Designing a nanobody against a bacterial HPr family phosphocarrier protein

The starting design is a 119-residue nanobody that sits across a helix and the neighboring strands of its target, a bacterial HPr family phosphocarrier protein.

Target: MSKIEKDIVVMNKKGLHARPAVLFVQMADKFDVAVTIAKGEEQINGKSIMALLMLGAQYKTPLRVTIDGEDAQRAADAIEEFFAKQEEDLTP

Starting design: QVQLVESGGGLVQAGGSLRLSCAASGYTFTDYPMGWYRQAPGKERELVAGISTSGGKTYYADSVKGRFTISRDNAKNTVYLQMNSLKPEDTAVYYCAAEHSLYSYAPYWGQGTQVTVSS

In silico complex, binder last:
Amino acid sequence: MSKIEKDIVVMNKKGLHARPAVLFVQMADKFDVAVTIAKGEEQINGKSIMALLMLGAQYKTPLRVTIDGEDAQRAADAIEEFFAKQEEDLTP
Amino acid sequence: QVQLVESGGGLVQAGGSLRLSCAASGYTFTDYPMGWYRQAPGKERELVAGISTSGGKTYYADSVKGRFTISRDNAKNTVYLQMNSLKPEDTAVYYCAAEHSLYSYAPYWGQGTQVTVSS
Repeated sequence: MSKIEKDIVVMNKKGLHARPAVLFVQMADKFDVAVTIAKGEEQINGKSIMALLMLGAQYKTPLRVTIDGEDAQRAADAIEEFFAKQEEDLTP
Repeated sequence: QVQLVESGGGLVQAGGSLRLSCAASGYTFTDYPMGWYRQAPGKERELVAGISTSGGKTYYADSVKGRFTISRDNAKNTVYLQMNSLKPEDTAVYYCAAEHSLYSYAPYWGQGTQVTVSS
């Protein structure tokens, strides 16, 4: 099993609100990996819509994402791309 | 086997209040956040409120902020939704949900409890 850690920054100017949280979990669920997202000392399950919403990640918030599983590199690439996008560029 | 059992729904006039309960069993309740979703006829199920494992953080949909309060009692494995100032547009089946898996998005759902708000 592979484990990858990435430092990323939220580039969606509206932050990680309800629509991007749902889309993130839908994207992440395509990969058989565990996803952990840290904001400072707060660490959450990245496949939990409720935890994502309660994390409160705003525009330019730095996050540390840990991906652990069989296709961790492909998941990491998708996750990095997701956080680089604006609201209007996010698709189902 | 995971079970989530909602109760407390019913018929109420606009402006009234209801308190929903969800009793959970079959998993480690304190390890996972809990939430309430609702689904009106012909509409998609929507997240209404969520609460962290400790109860220290909450989320509310904009349509219910200031009127609904989510809480949990970890000693009783129960999550609650206090619903005040109810409106006809709050009419829906309300579902309790648990997001328990790290490797997939596969929430457990209760059977639902009907809330009907008459004008």

Numbering is sequential along each chain, not by an antibody scheme. In the binder's CDR3, E99 hydrogen-bonds to target S48 and the backbone of I49 and M50, while later loop residues reach target N45, K47 and D29. Binder L47, S52 and Y59 cover target M50, M54 and L53, and binder K57 forms a salt bridge with target E42.

All structures and binding outcomes here are computer predictions, not measurements. Each variant mutates the template, the best binder so far, which changes only where stated.

1. Q: What does Y103L/A106P do in CDR3? Y103 rests against target V33 and A34 and has a backbone hydrogen bond to K47; binder A106 has no consistent contact. A: The predicted effect is negative. The model cannot place the variant reliably, and either mutation could be responsible.

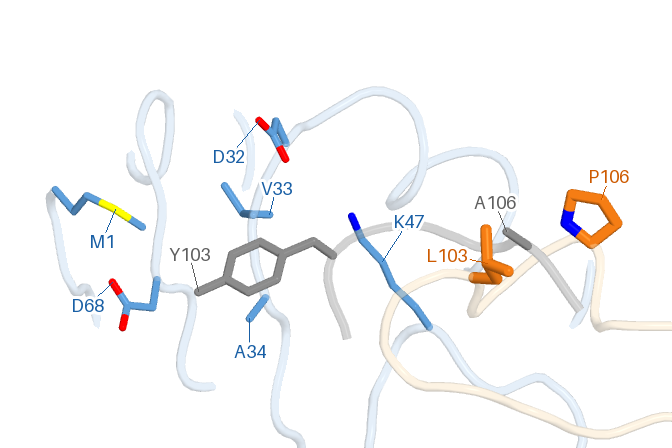
Y103L/A106P overlaid on the template's pose near target V33, A34 and K47, with old side chains gray, new ones orange and target residues blue. These views use one predicted model apiece and draw its polar contacts as dashes; the text follows the consensus of the predictions, so the two can differ.

2. Q: What about A106P alone, replacing an alanine with no regular target partner? A: Computed binding goes down, and the pose is again uncertain. Proline restricts the backbone, so it may distort CDR3 from outside the interface.

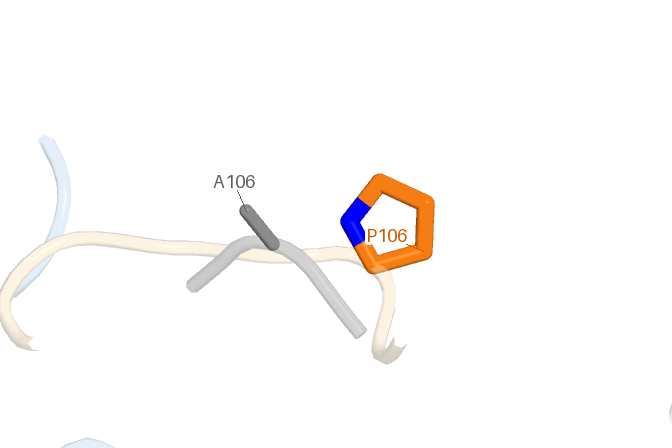
A106P overlaid on the template's pose, with no target residue close enough to draw.

3. Q: How does P33V/Y59W fare? P33 in CDR1 grazes target S48, M50 and M54, and Y59 in CDR2 lies against target L53. A: It is far superior by the score and becomes the template. Binder V33 settles against target M50, and W59 keeps the L53 contact. Binder K57 gains a hydrogen bond to the target's M54 backbone, and the backbones of binder H100 and S101 make new bonds with target N45. Better hydrophobic cover of the helix may seat the loops more closely.

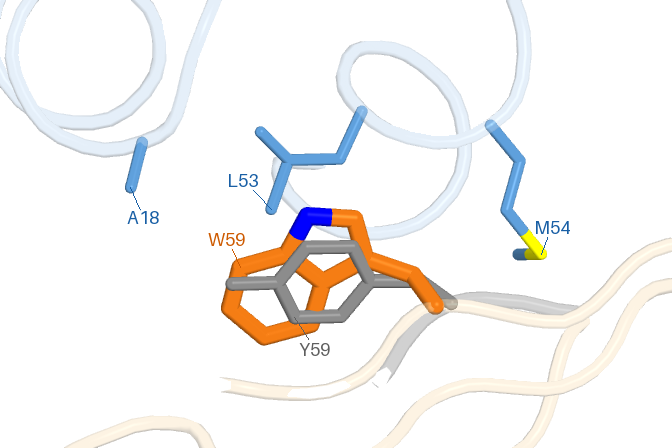
Y59W beside target A18, L53 and M54.

4. Q: What follows from L102F, where the CDR3 leucine now leans on target Q43? A: The variant is less likely to bind, by the model. Phenylalanine only brushes target N45; binder S101 loses its backbone bond with that residue, and S104 lets go of target A34 and V35. The ring probably shifts the loop.

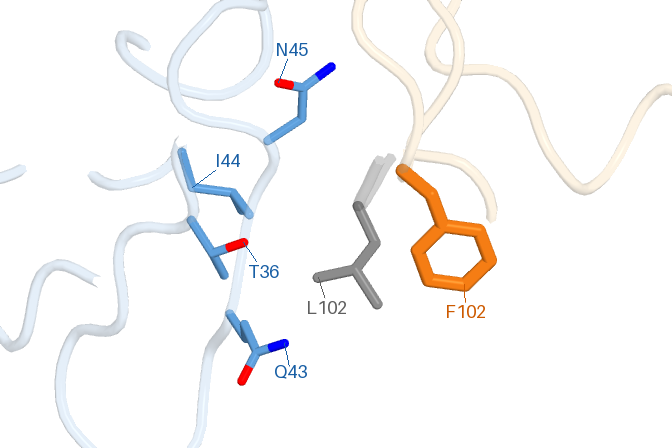
L102F near target T36, Q43, I44 and N45.

5. Q: What is the effect of K57S/W59Y? K57 pairs with target E42 and contacts M54, while W59 meets target L53. A: Computed binding is essentially unchanged. Serine loses the salt bridge and only skims target M54, and tyrosine still meets L53. The bridge and the tryptophan both appear dispensable, which points indirectly to P33V as the source of the earlier gain.

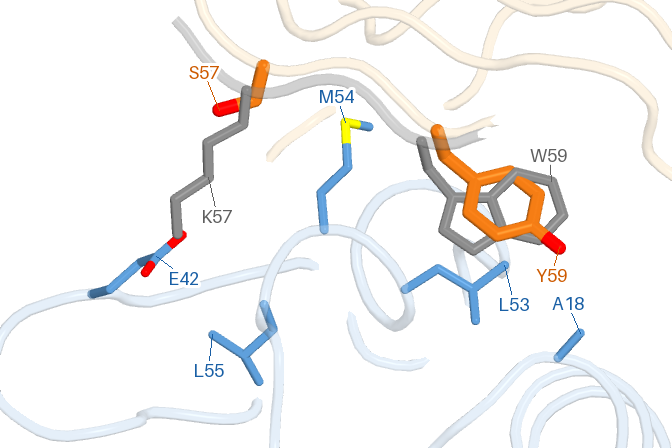
K57S/W59Y with target E42, L53 and M54.

6. Q: How does L102Y compare with the leucine beside target Q43? A: It is expected to hurt greatly. Tyrosine scarcely reaches target N45, and binder S101 and S104 lose the same contacts as with phenylalanine. An aromatic ring seems to fit poorly, with or without a hydroxyl.

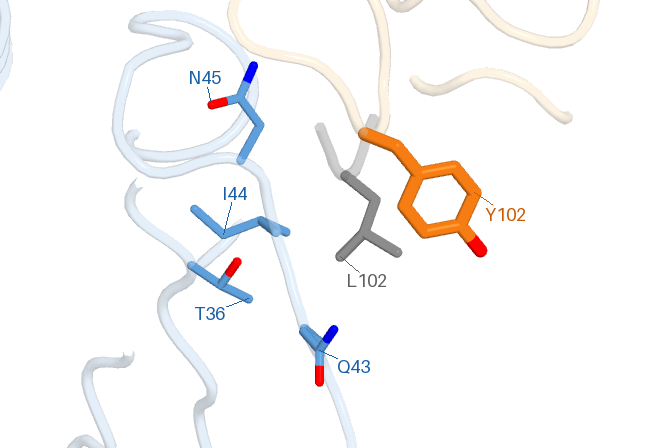
L102Y near target T36, Q43, I44 and N45.

7. Q: What happens with V33I/I51L? Binder V33 sits against target M50, and I51 in CDR2 grazes target M54. A: Computed binding goes down sharply. I33 spreads over target M50, A51 and M54, but hydrogen bonds vanish between binder E99 and target M50, and between binder H100 and target N45. The added bulk may displace CDR3, though I51L could also contribute.

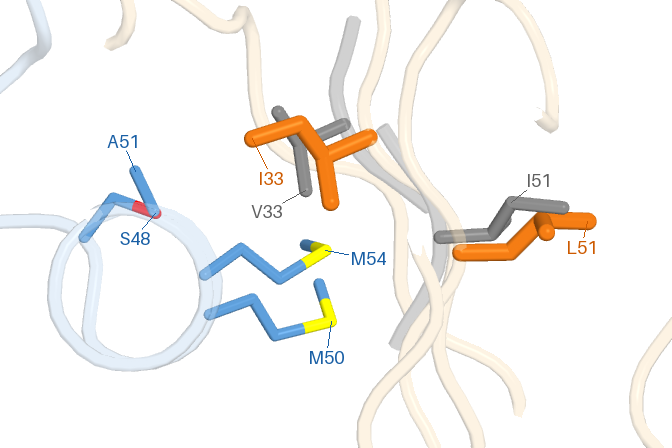
V33I/I51L beside target S48, M50, A51 and M54.

8. Q: What does L102H do in place of the leucine touching target Q43? A: The variant is inferior by the score. Histidine makes only faint contact with target N45, and added packing between binder K57 and target E42 does not compensate. A polar ring probably cannot reproduce leucine's fit.

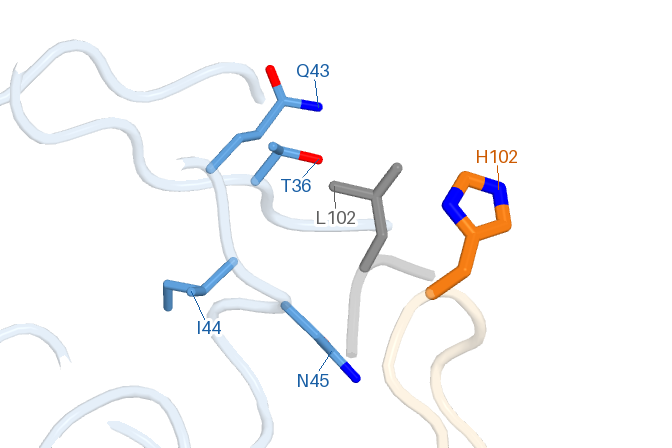
L102H near target T36, Q43, I44 and N45.

9. Q: How does Y103L fare alone? In this template, Y103 bonds to target N45 through its backbone. A: The predicted effect is positive, and this becomes the template. Leucine keeps that bond, while binder S104 loses its own to N45. The contacts do not explain the gain.

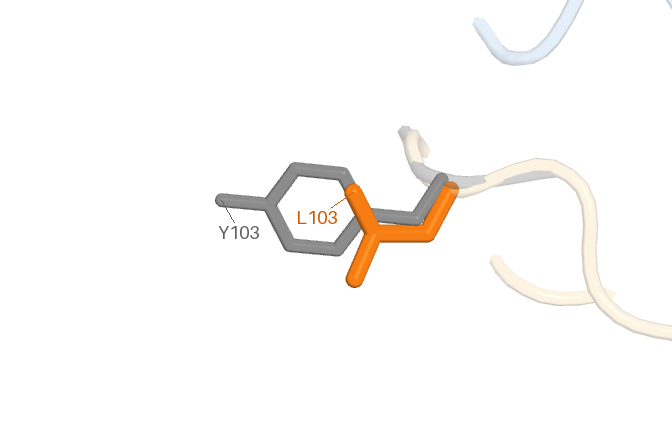
Y103L, with no target residue close enough to draw.

10. Q: What comes of E99F? The glutamate hydrogen-bonds to target S48 and the backbone of I49 and M50. A: The variant is much less likely to bind, by the model, and no dependable pose emerges. A carboxylate suits the exposed backbone NH groups at the start of a helix, a likely anchor that phenylalanine cannot supply.

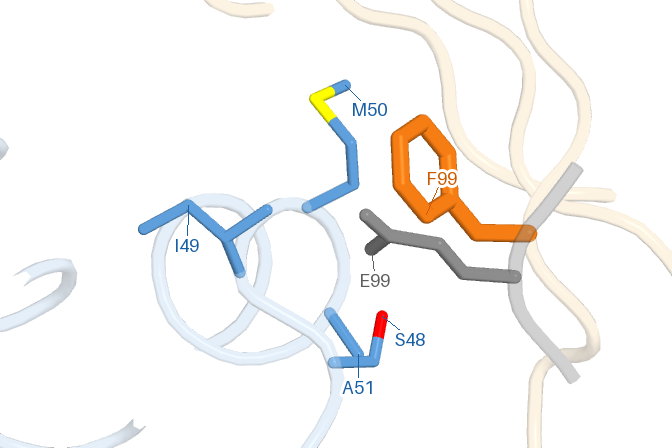
E99F beside target S48, I49, M50 and A51.

11. Q: What does G50L do in CDR2, where glycine lightly touches target M50 and M54? A: The predicted effect is strongly negative. The binder's placement becomes uncertain, probably because leucine takes up room the two methionines need.

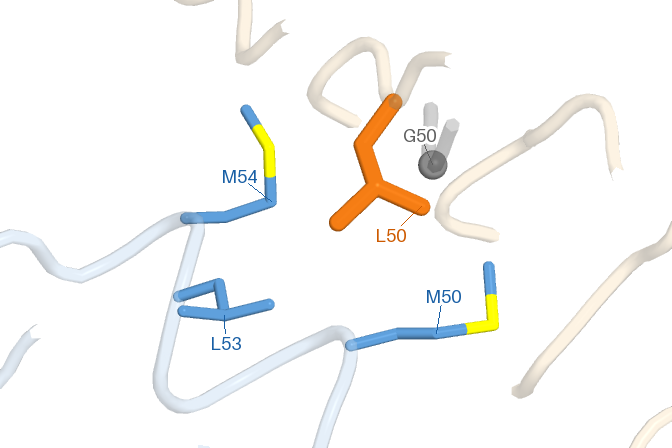
G50L with target M50, L53 and M54.

12. Q: What about L102S, with the leucine now against target Q43 and I44? A: It is expected to hurt. Serine just brushes target N45, and the backbone bond between that residue and binder S101 disappears. Serine is probably too small and polar to support the loop.

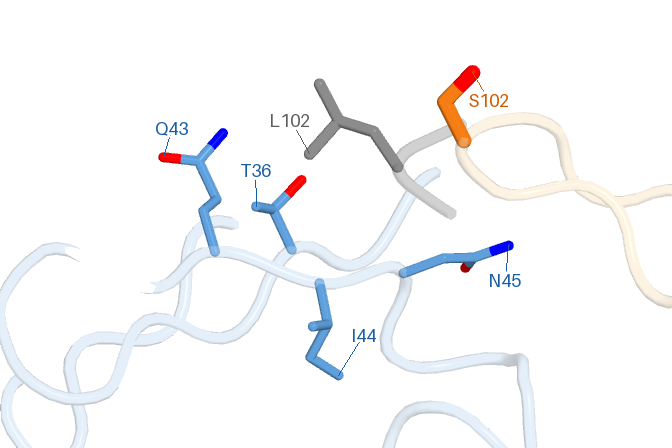
L102S near target T36, Q43, I44 and N45.

13. Q: How does L102I change things at the same contact with target Q43 and I44? A: Computed binding goes up, and the mutation joins the template. Isoleucine lightly spans target T36, Q43, I44 and N45, and binder S104 regains its hydrogen bond to N45. Branching near the backbone may favor an extended loop alongside the target strand.

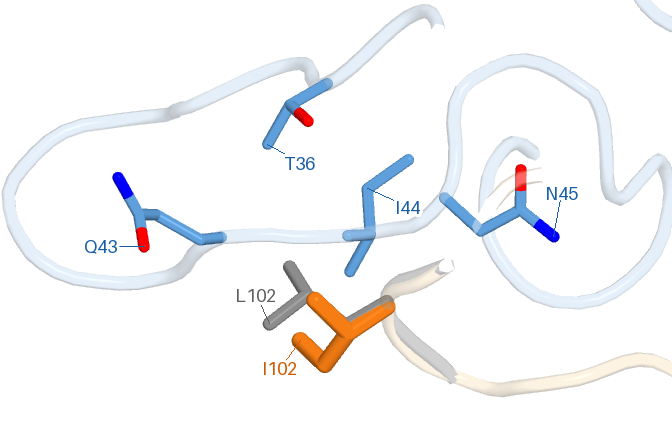
L102I near target T36, Q43, I44 and N45.

14. Q: What follows from I102H, given isoleucine's light contact with target T36 and Q43 to N45? A: The variant is far inferior by the score. Histidine retains only a slight touch on N45, and binder V33, W59 and S104 lose contact with target M54, A18 and A34, respectively. A poor fit here seems to loosen distant parts of the interface.

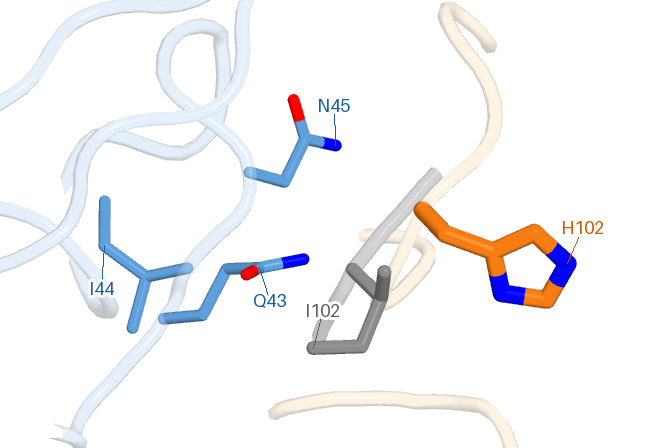
I102H near target Q43, I44 and N45.

15. Q: What is the effect of S104E? The serine nestles against target A34 and K47 and hydrogen-bonds to N45 and the V35 backbone. A: Computed binding goes down steeply. Glutamate forms a salt bridge with target K47 but loses serine's hydrogen bonds. The site appears to need a short hydrogen-bond donor more than a complementary charge.

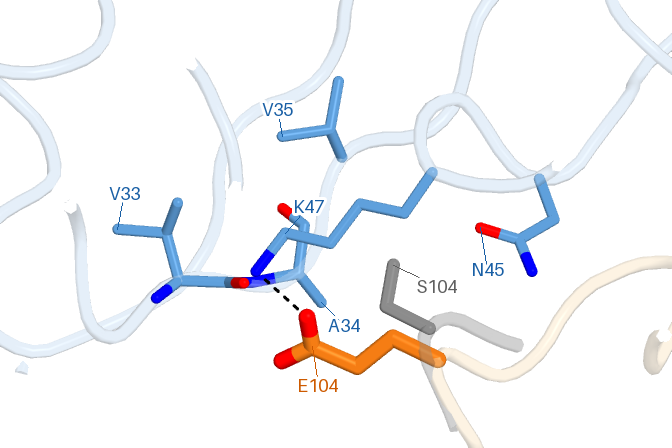
S104E among target A34, V35, N45 and K47.

16. Q: What does S101G do, where serine pairs backbone to backbone with target N45? A: The predicted effect is negative. The bond survives, but binder V33 and W59 slip away from target M54 and A18. Glycine may leave the loop too flexible.

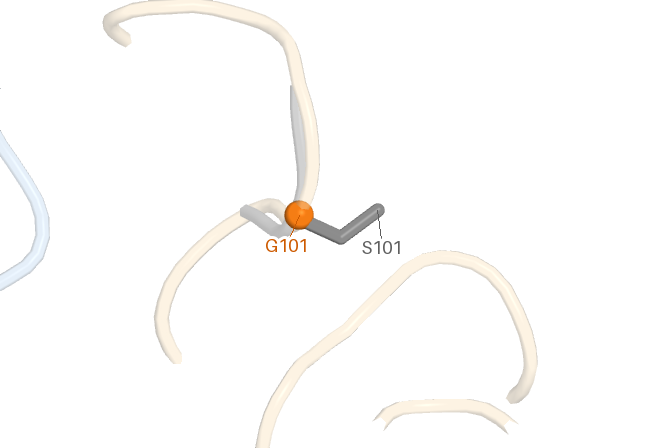
S101G, with no target residue close enough to draw.

17. Q: How does M34R/W59Y fare? M34 in CDR1 grazes target M50, and W59 covers target A18 and L53. A: It is about level with the template by the score and is not kept. Arginine likewise grazes target M50, while tyrosine holds L53 but not A18. Either aromatic residue seems adequate at binder position 59.

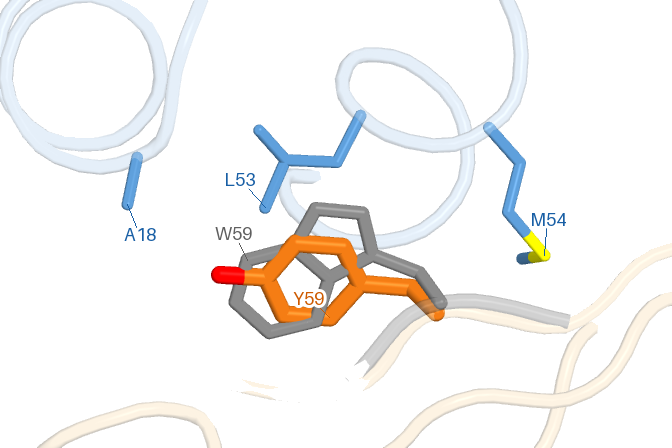
W59Y beside target A18, L53 and M54.

18. Q: What happens with I102M, replacing the isoleucine that skims target T36 and Q43 to N45? A: It is expected to hurt considerably. Methionine only brushes N45, contacts with target M54, A18 and A34 are lost, and binder K57 nears the like-charged target K39. Hydrophobicity alone seems insufficient without a compact, branched shape.

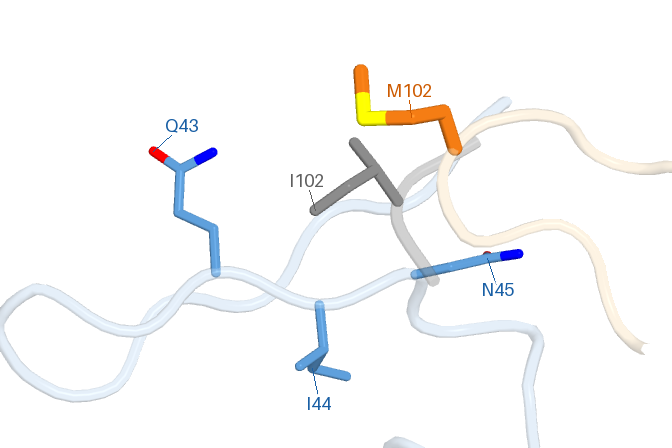
I102M near target Q43, I44 and N45.

19. Q: What comes of G50Y/W59M? G50 lightly touches target M50 and M54, and W59 rests on target A18 and L53. A: The variant is far less likely to bind, by the model, which finds no reliable pose. Crowding at binder position 50 is the likely cause, as with G50L, though W59M is not tested alone.

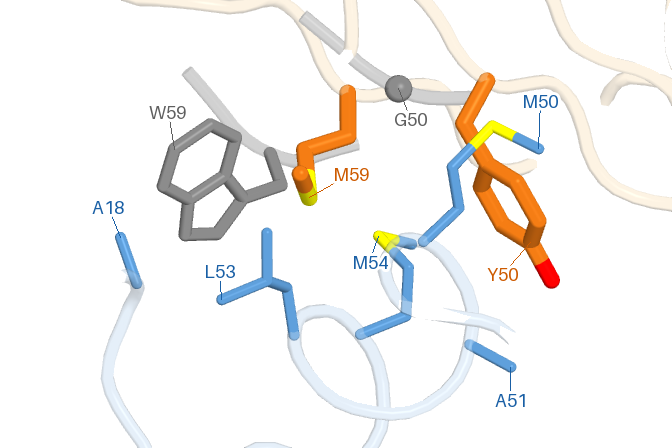
G50Y/W59M with target A18, M50, L53 and M54.

The best design is variant 13, which carries P33V/Y59W/L102I/Y103L and is far superior to the start in predicted binding.

Final design: QVQLVESGGGLVQAGGSLRLSCAASGYTFTDYVMGWYRQAPGKERELVAGISTSGGKTWYADSVKGRFTISRDNAKNTVYLQMNSLKPEDTAVYYCAAEHSILSYAPYWGQGTQVTVSS

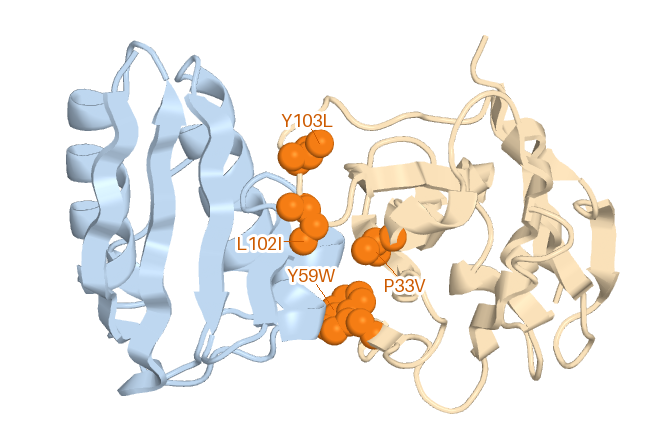
The final complex, with the target pale blue, the binder pale orange and side chains that differ from the start as orange spheres.

The predictions favor a binder that holds both the target's helix and its adjoining strands. At the helix, they favor glutamate at binder position 99 to bond with target S48 and the I49 and M50 backbone. Around it, binder V33, L47 and tryptophan or tyrosine at 59 cover target M50, L53 and M54, with binder G50 leaving room. The salt bridge from binder K57 appears optional.

Along the strands, they favor backbone hydrogen bonds from binder H100, S101 and L103 to target N45, with leucine preferred over tyrosine at 103. Binder position 102 does best with a branched aliphatic side chain, especially isoleucine, and 104 with a small hydrogen-bonding one such as serine.

The predictions argue against bulk at binder position 50, loss of the carboxylate at 99, glycine at 101, aromatic, polar or unbranched side chains at 102, glutamate at 104, proline at 106, and the V33I/I51L pair.